The target is an archaeal protein described as a bacterioopsin activator/sensor histidine kinase, possibly just one domain of it. The site combines an acidic loop, a helix bearing two tryptophans, and neighboring strands rich in charged residues. The binder is a nanobody of 125 residues, numbered sequentially along its chain.

Target: MTLRRDVLAAIDADRGAFRTRVSALIDEHDIDAVSVPTESDSPAVSAPAASDHPADRTEREAVLVDRVRALDDFPLGLTLTGPAYRDTPVVYVNRWFREWTGYALDELRGRNPRLFQAPDADADARADFREALSTWSTVTVELRNRRRDGTPFASRVSLRPLFGDAGTVTHWIAAQEPEPL

Starting nanobody: QVQLVESGGGSVQAGGSLRLSCAASGRFFYALTVAWFRQAPGKERENVAVIRLFRSSTYYAESVKGRFTISRDNAKNTVYLQMNSLKPEDTAVYYCAATFRIYRGKSLLEKYAYWGQGTQVTVSS

Backbone model:
């Protein structure tokens, strides 16, 4: 399995499993040490919820943000967004990717991640993203992206839906491996 | 495309010091993992020290811990290996290597996509 998929699965893990899964993937993939905060398995996200209530989403979102923040120094780009019906607005981007792209978090929050894409990005890759968003499925694509300063880079991006207890997608999580063009 | 140029090699008496430099060209210096490897005649190339430039995480081979220090200068896009208390067994060609990859391939050497030409270090008794 690729590191991208394993990281996405760890972020989506049940209550109490996040730290264990991160430790395992660091060992399996021989990754340089990363910080994993002791509070990464907050009960709020792992707890079963009876409904897709706004307060439940706020607590769930806070735990998802904490999990992605725990991977701030991880050498992957990680982007957490809200649901597709709100145009997948950015909630959090890990620090490593903020530095790769040159964007501050305040510049990213609330915007759709297409802001990273080059104007000439592959139409097939964009179509694959749209299909995955509409079918609530995982996808991996290769994209041409640009930094805030316009510098192009390539990314292999994996995208995963995050389901709430009501069976709908409440968030999306993306992991990407950028490389210079 | 990253190009790496080593410098600072030479001859020194046992107990002496040398500082190797690895100048990196290209963009995204801060996202590189940079390593020093060495190869003595008749031996396999071995990892000596590693720095992940994002947050400066470091690793050292046991044979050099306490004697060698890896560091960087972001303004010059350069990584250094400070080698103190040198021993004859440190004699080797030293190579700078770099990668954006986060996984190993089949071997540690396959992880690194960019290599310098090497610089000779000779430690005499």
């Amino acid at each position: 399995m690729t590191l991208r998929r394993d990281v996405l699965a760890a972020i989506d893990a049940d209550r109490g499993a996040f730290r264990t899964r991160v430790s395992a993937l660091i060992d399996e993939h021989d990754i340089d040490a990363v910080s994993v905060p002791t509070e990464s398995d907050s009960p709020a996200v792992s707890a079963p919820a009876a409904s897709d209530h706004p307060a439940d989403r706020t607590e769930r979102e806070a735990v998802l943000v904490d999990r992605v923040r725990a991977l701030d120094d991880f050498p992957l780009g990680l982007t957490l967004t809200g649901p597709a019906y709100r145009d997948t607005p950015v909630v959090y981007v890990n620090r490593w990717f903020r530095e790769w792209t040159g964007y501050a978090l305040d510049e990213l929050r609330g915007r759709n991640p297409r802001l990273f894409q080059a104007p000439d990005a592959d139409a097939d890759a964009r179509a694959d993203f749209r299909e995955a968003l509409s079918t609530w499925s995982t996808v991996t694509v290769e994209l041409r992206n640009r930094r805030r300063d316009g510098t192009p880079f390539a990314s292999r991006v994996s995208l995963r839906p995050l389901f709430g207890d009501a069976g709908t997608v409440t968030h999306w999580i993306a992991a990407q491996e950028p490389e210079p063009l | 495309q990253v190009q790496l140029v080593e410098s600072g090699g030479g001859s020194v008496q046992a107990g002496g010091s040398l500082r190797l430099s690895c100048a990196a060209s290209g963009r995204f210096f801060y996202a590189l993992t940079v390593a020093w490897f060495r190869q003595a005649p008749g031996k396999e190339r071995e990892n000596v020290a590693v720095i992940r430039l994002f947050r400066s995480s470091t690793y050292y081979a046991e044979s050099v811990k306490g004697r060698f220090t890896i560091s960087r200068d972001n303004a010059k896009n350069t990584v250094y290996l400070q080698m103190n208390s040198l021993k004859p067994e440190d004699t080797a060609v030293y190579y700078c290597a770099a990668t954006f990859r986060i996984y190993r391939g089949k071997s540690l050497l396959e992880k690194y996509a960019y290599w310098g030409q090497g610089t000779q270090v000779t430690v005499s008794s």

Every structure and every effect on binding described here is computed by a predictive model rather than measured. Each step makes one substitution in the template, the best design up to that point, and is judged against it.

The first step is R52->E in CDR2. The arginine forms a salt bridge with target D32, hydrogen-bonds to the backbone of target A33 and rests against target P75. Binding after the substitution is predicted to be weaker, and the template stands. The variant cannot be placed on the target with confidence, so its contacts are unknown, but a carboxylate brought toward this acidic loop is probably repelled.

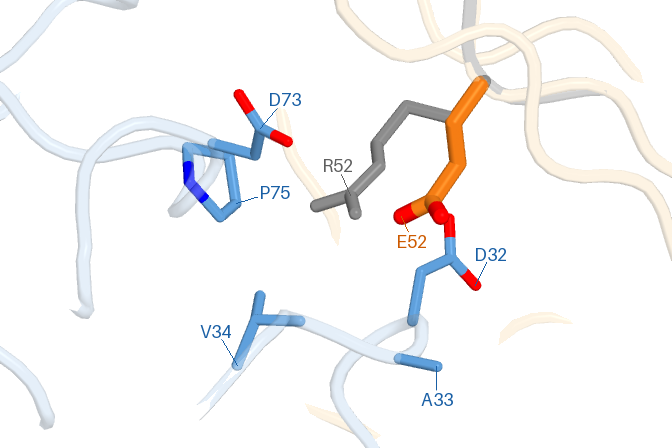
R52->E, with the variant laid onto the earlier pose near target D32, A33 and P75, showing the old side chain in gray, the new in orange and target residues in blue. In every panel, a dashed line is a polar contact in that particular model; some don't hold up in repeat predictions, and the text doesn't count them.

I102->P alters a CDR3 residue that lies against target L3, P75 and L76. With proline present, the nanobody's hold is expected to tighten greatly, and the variant becomes the template. Of those three partners, proline keeps only P75, and binder R104 loses its salt bridge to target D30. However, binder R101 now reaches target E177, and binder Y103 meets target I31. Proline restricts the backbone and may set the loop in a shape that presents its neighbors better.

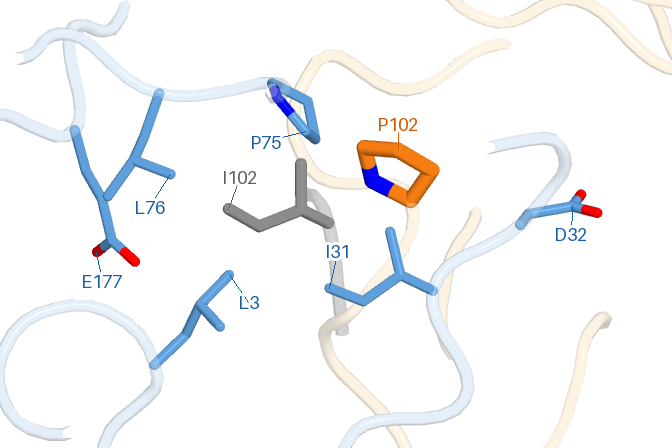
I102->P among target L3, I31, D32, P75, L76 and E177.

L53->G removes a CDR2 side chain that has no lasting contact with the target. Predicted affinity improves, and the glycine is carried forward. It makes no steady contact either, but binder F54 gains target W100, binder R55 pairs with target E99, and binder K111 settles against target D32. Some CDR1 contacts with target T151 and E99 lapse. The benefit appears indirect, perhaps because glycine allows a backbone turn that seats the adjacent residues better.

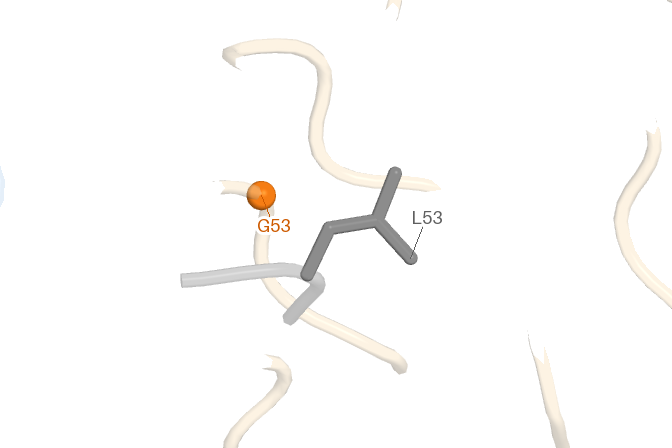
L53->G, with no target residue near enough to be drawn.

Y103->P replaces a CDR3 tyrosine that lies against target L3, I31, P75 and E177 and hydrogen-bonds to the last of these. Modelled binding is weaker, so the tyrosine stays. The nanobody shifts on the site, the proline only grazes target D30 and D32, and binder R52 loses its bonds to the target backbone. A small ring probably cannot fill the space the tyrosine occupies.

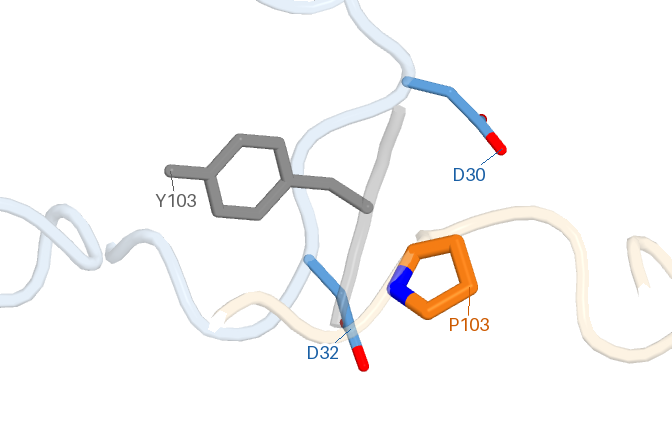
Y103->P near target D30 and D32, with the old binder laid onto the new pose.

Y103->L puts an aliphatic side chain in place of the same tyrosine, with its nonpolar contacts and its bond to target E177. The hold is predicted to loosen greatly, and the template is unchanged. Leucine touches target L3, I31, F74 and P75 but not E177, and binder R52 loses several contacts. Nonpolar packing alone seems insufficient here, though the contacts do not explain why leucine fares worse than proline.

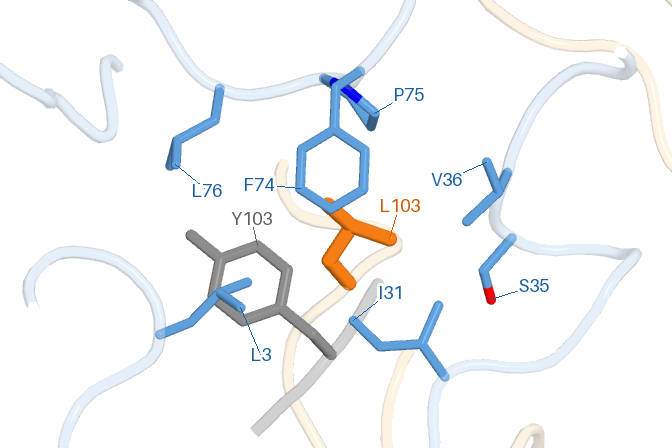
Y103->L among target L3, I31, F74, P75 and L76.

Y112->F removes the hydroxyl from a CDR3 tyrosine that hydrogen-bonds to target D32. Computed affinity falls sharply, and the substitution is dropped. Phenylalanine finds no steady partner, and binder R52 loses its bonds to the backbone of target A33 and D73. Since the side chains differ only by the hydroxyl, its bond to the aspartate probably helps secure this part of the interface.

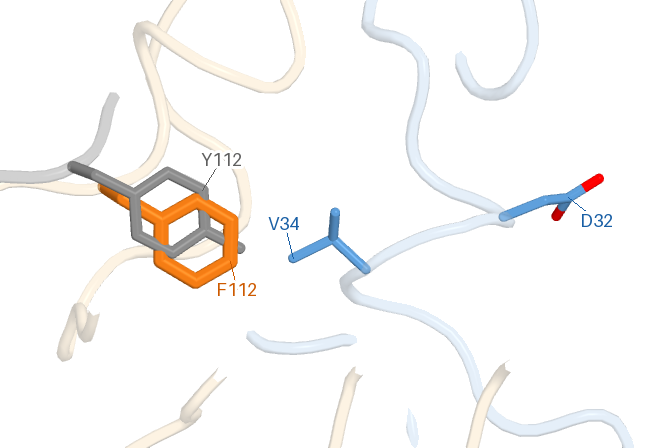
Y112->F beside target D32 and V34.

R101->H changes the CDR3 arginine that forms salt bridges with target E177 and E179. Binding is predicted to be much weaker, and arginine is retained. Histidine still touches both glutamates and hydrogen-bonds to E179 and the backbone of target P178, but the salt bridges are gone and the pose moves. A shorter, mostly neutral side chain is likely a poor match for two carboxylates.

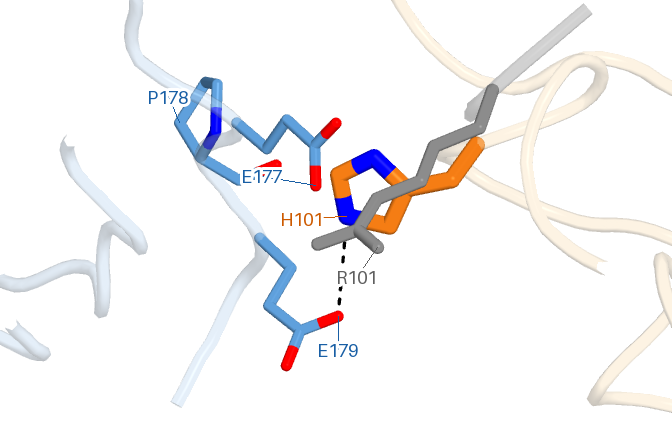
R101->H beside target E177, P178 and E179.

T58->N concerns a CDR2 threonine that only brushes target A33. With asparagine in place, the hold is expected to loosen considerably, so the template stands. The asparagine makes no consistent contact, while binder R52, F54 and R55 lose links to target A33, W100 and E99, respectively. Threonine's own contact hardly explains so large an effect. Its branched side chain, well suited to a strand, may support the shape of CDR2.

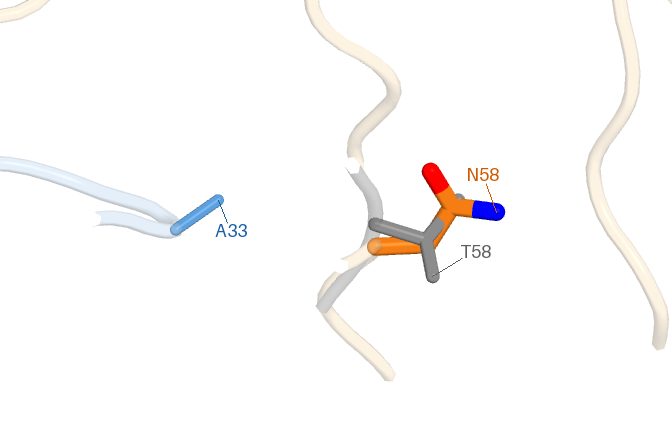
T58->N near target A33.

K111->S shortens a CDR3 lysine that forms salt bridges with target D30 and D32 and also bonds to the backbone of D30. Predicted affinity is greatly reduced, and the lysine stays. Serine has no stable contact, and although binder Y30 gains contacts with target E99 and W100, binder R52 again loses its bonds to the target backbone. The acidic loop appears to need the reach and positive charge that lysine supplies.

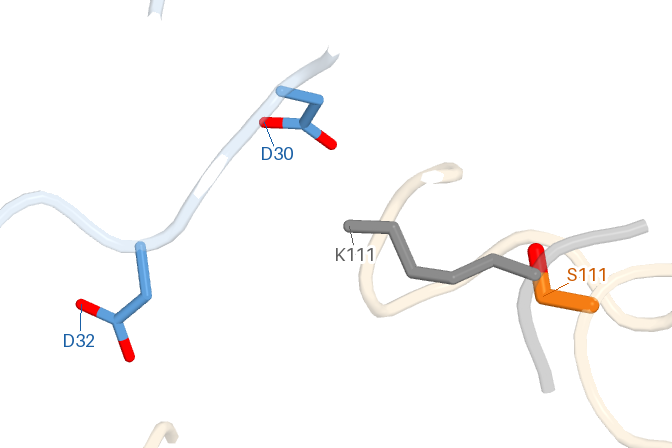
K111->S beside target D30 and D32.

R55->D reverses the charge of a CDR2 residue that pairs with target E99 but also lies near the positive target R95. Modelled binding is much weaker, and the variant is set aside. The aspartate sits close to target D73, and binder P102, K111 and Y112 each lose a contact with target D32. Repulsion between the two carboxylates plausibly disturbs the fit as far away as CDR3.

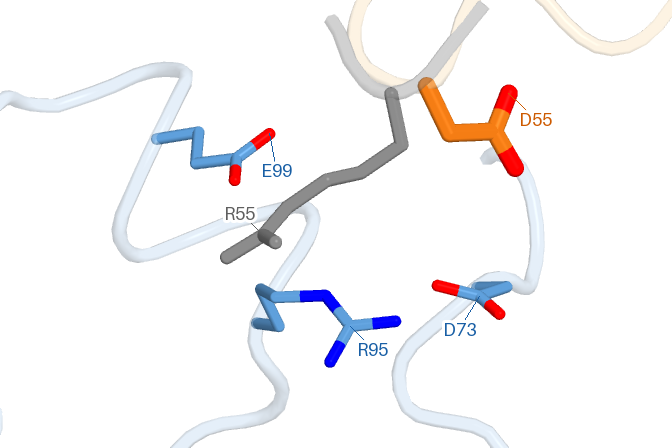
R55->D among target D73, R95 and E99.

R55->T gives a small, neutral side chain to the same position, where arginine lies between target R95 and E99. The hold is predicted to loosen, though less than with aspartate, and the template is kept. Threonine rests against target D73 without a salt bridge. Together, the two variants suggest that losing the arginine has a cost and that negative charge adds to it.

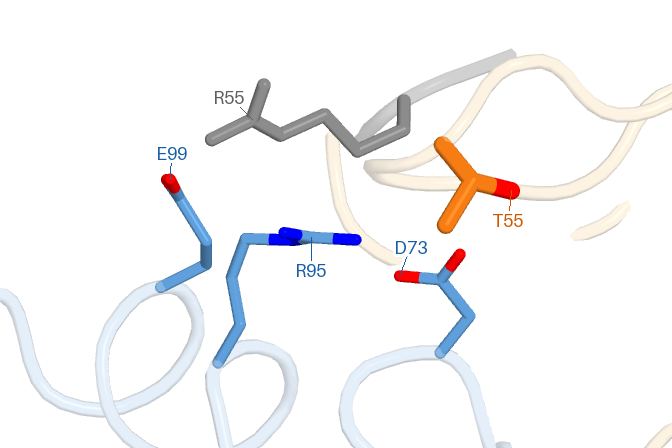
R55->T among target D73, R95 and E99.

R101->G removes the side chain that bridges target E177 and E179. Computed affinity is much reduced, so arginine remains. Glycine has no steady contact, and the adjacent binder P102 loses a backbone hydrogen bond to target D32. As with histidine, the missing charge pairs are the likely cause, perhaps compounded here by a more flexible loop.

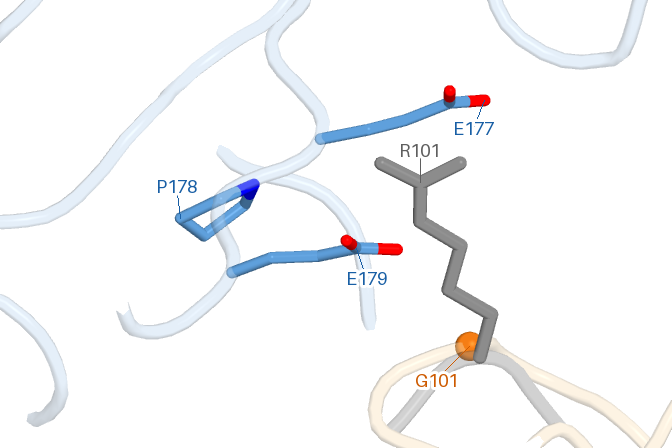
R101->G beside target E177, P178 and E179.

S57->Q lengthens a CDR2 side chain that rests against target A33. Binding is predicted to be stronger, and this variant becomes the template. Glutamine touches the same alanine, with no clear gain or loss elsewhere. It may cover that surface more fully, but the contacts leave the improvement unexplained.

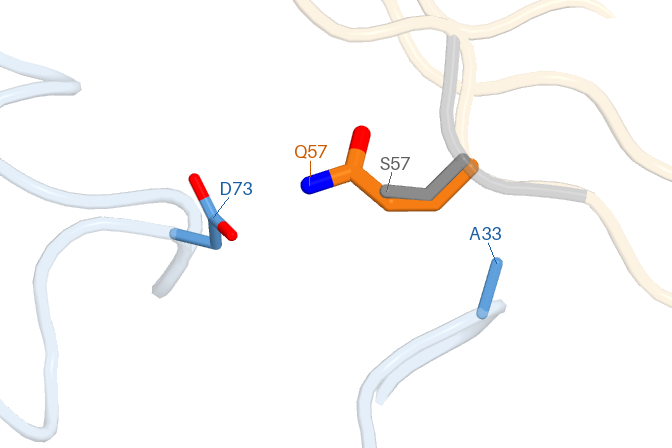
S57->Q near target A33 and D73.

Y103->D introduces an acid where tyrosine meets target L3, I31, P75 and E177. With aspartate present, the hold is expected to loosen greatly, and the tyrosine is kept. No reliable pose emerges. A charged group among nonpolar residues and next to a glutamate is probably unfavorable. All three replacements are consistent with a need for both the large ring and its hydroxyl.

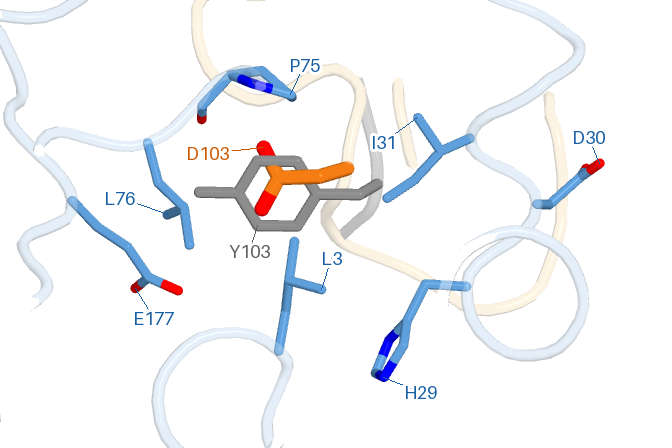
Y103->D among target L3, D30, I31, P75, L76 and E177.

F28->G removes a CDR1 ring that lies against target W100, R147, T151 and P180. Predicted affinity drops steeply, and the template stands. Glycine makes no lasting contact and the nanobody shifts, with binder Y30, F54 and F100 losing contacts with target R147, W96 and W100, respectively. The phenylalanine probably anchors a cluster of aromatic residues on this side of the site.

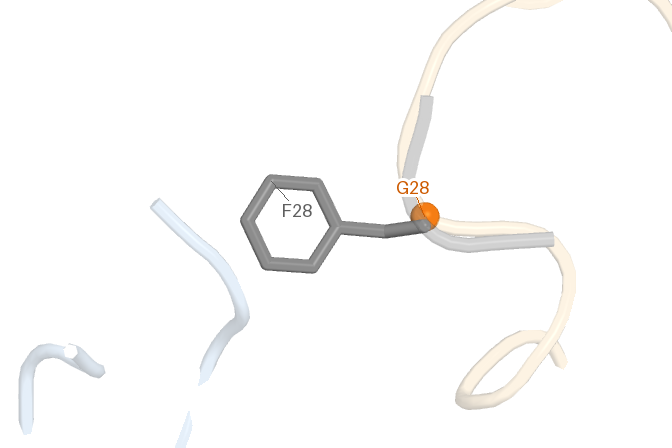
F28->G, with the old binder laid onto the new pose and no target residue near enough to be drawn.

F54->Y adds a hydroxyl to the CDR2 ring that lies against target W96, E99 and W100. Modelled binding is much weaker, and phenylalanine is retained. Tyrosine hydrogen-bonds to the backbone of both tryptophans but no longer packs against W100, and binder Y112 loses its bond to target D32. Accommodating the hydroxyl may displace the ring, at a cost the new bonds do not repay.

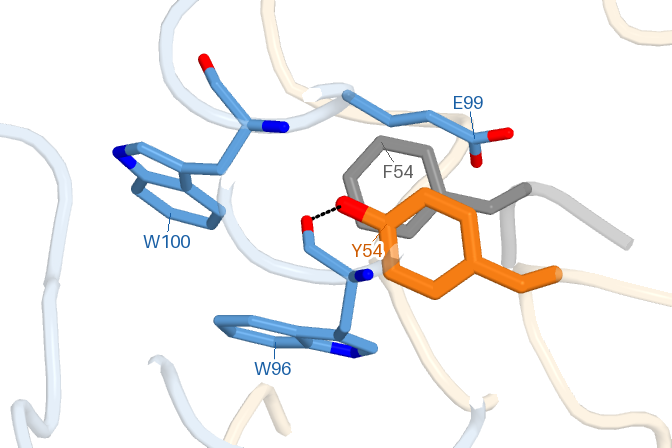
F54->Y against target W96, E99 and W100.

The best design carries L53->G, S57->Q and I102->P. It is predicted to bind far better than the starting nanobody, and its interface is modelled with confidence.

Final nanobody: QVQLVESGGGSVQAGGSLRLSCAASGRFFYALTVAWFRQAPGKERENVAVIRGFRSQTYYAESVKGRFTISRDNAKNTVYLQMNSLKPEDTAVYYCAATFRPYRGKSLLEKYAYWGQGTQVTVSS

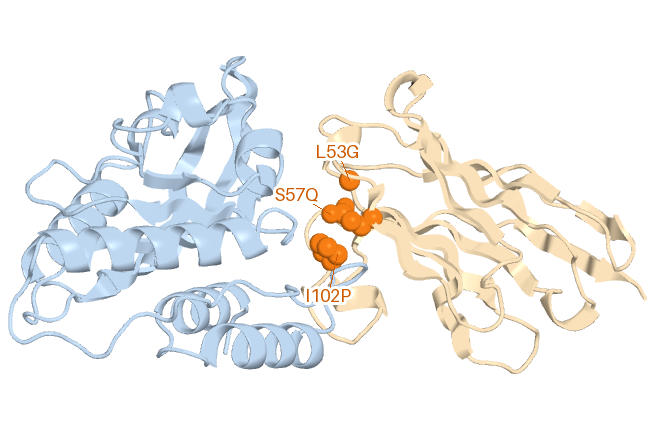
The whole final complex, with the target in pale blue, the nanobody in pale orange and the side chains that differ from the start as orange spheres.

For this target, the predictions favor aromatic packing combined with positive charge aimed at the acidic patches. Binder F28 and F54 supply nonpolar rings around target W100, joined by binder F100, which is untested. Binder Y103 offers a ring to target L3, I31 and P75 and a hydroxyl to target E177. Binder R101 pairs with target E177 and E179, while binder K111 and the hydroxyl of binder Y112 engage the aspartates of the acidic loop. Arginine is preferred at binder position 52, where it bonds to the backbone of target A33 and D73, and also at 55, although its salt bridge to target E99 is absent from the final model.

Positions with little direct contact matter too: the predictions favor proline at binder position 102, glycine at 53 and threonine at 58, probably for loop shape, and glutamine at 57. They disfavor acids at binder positions 52, 55 and 103, small or uncharged replacements at 101 and 111, loss of the ring at 28 or 103, and swapping phenylalanine and tyrosine at 54 or 112.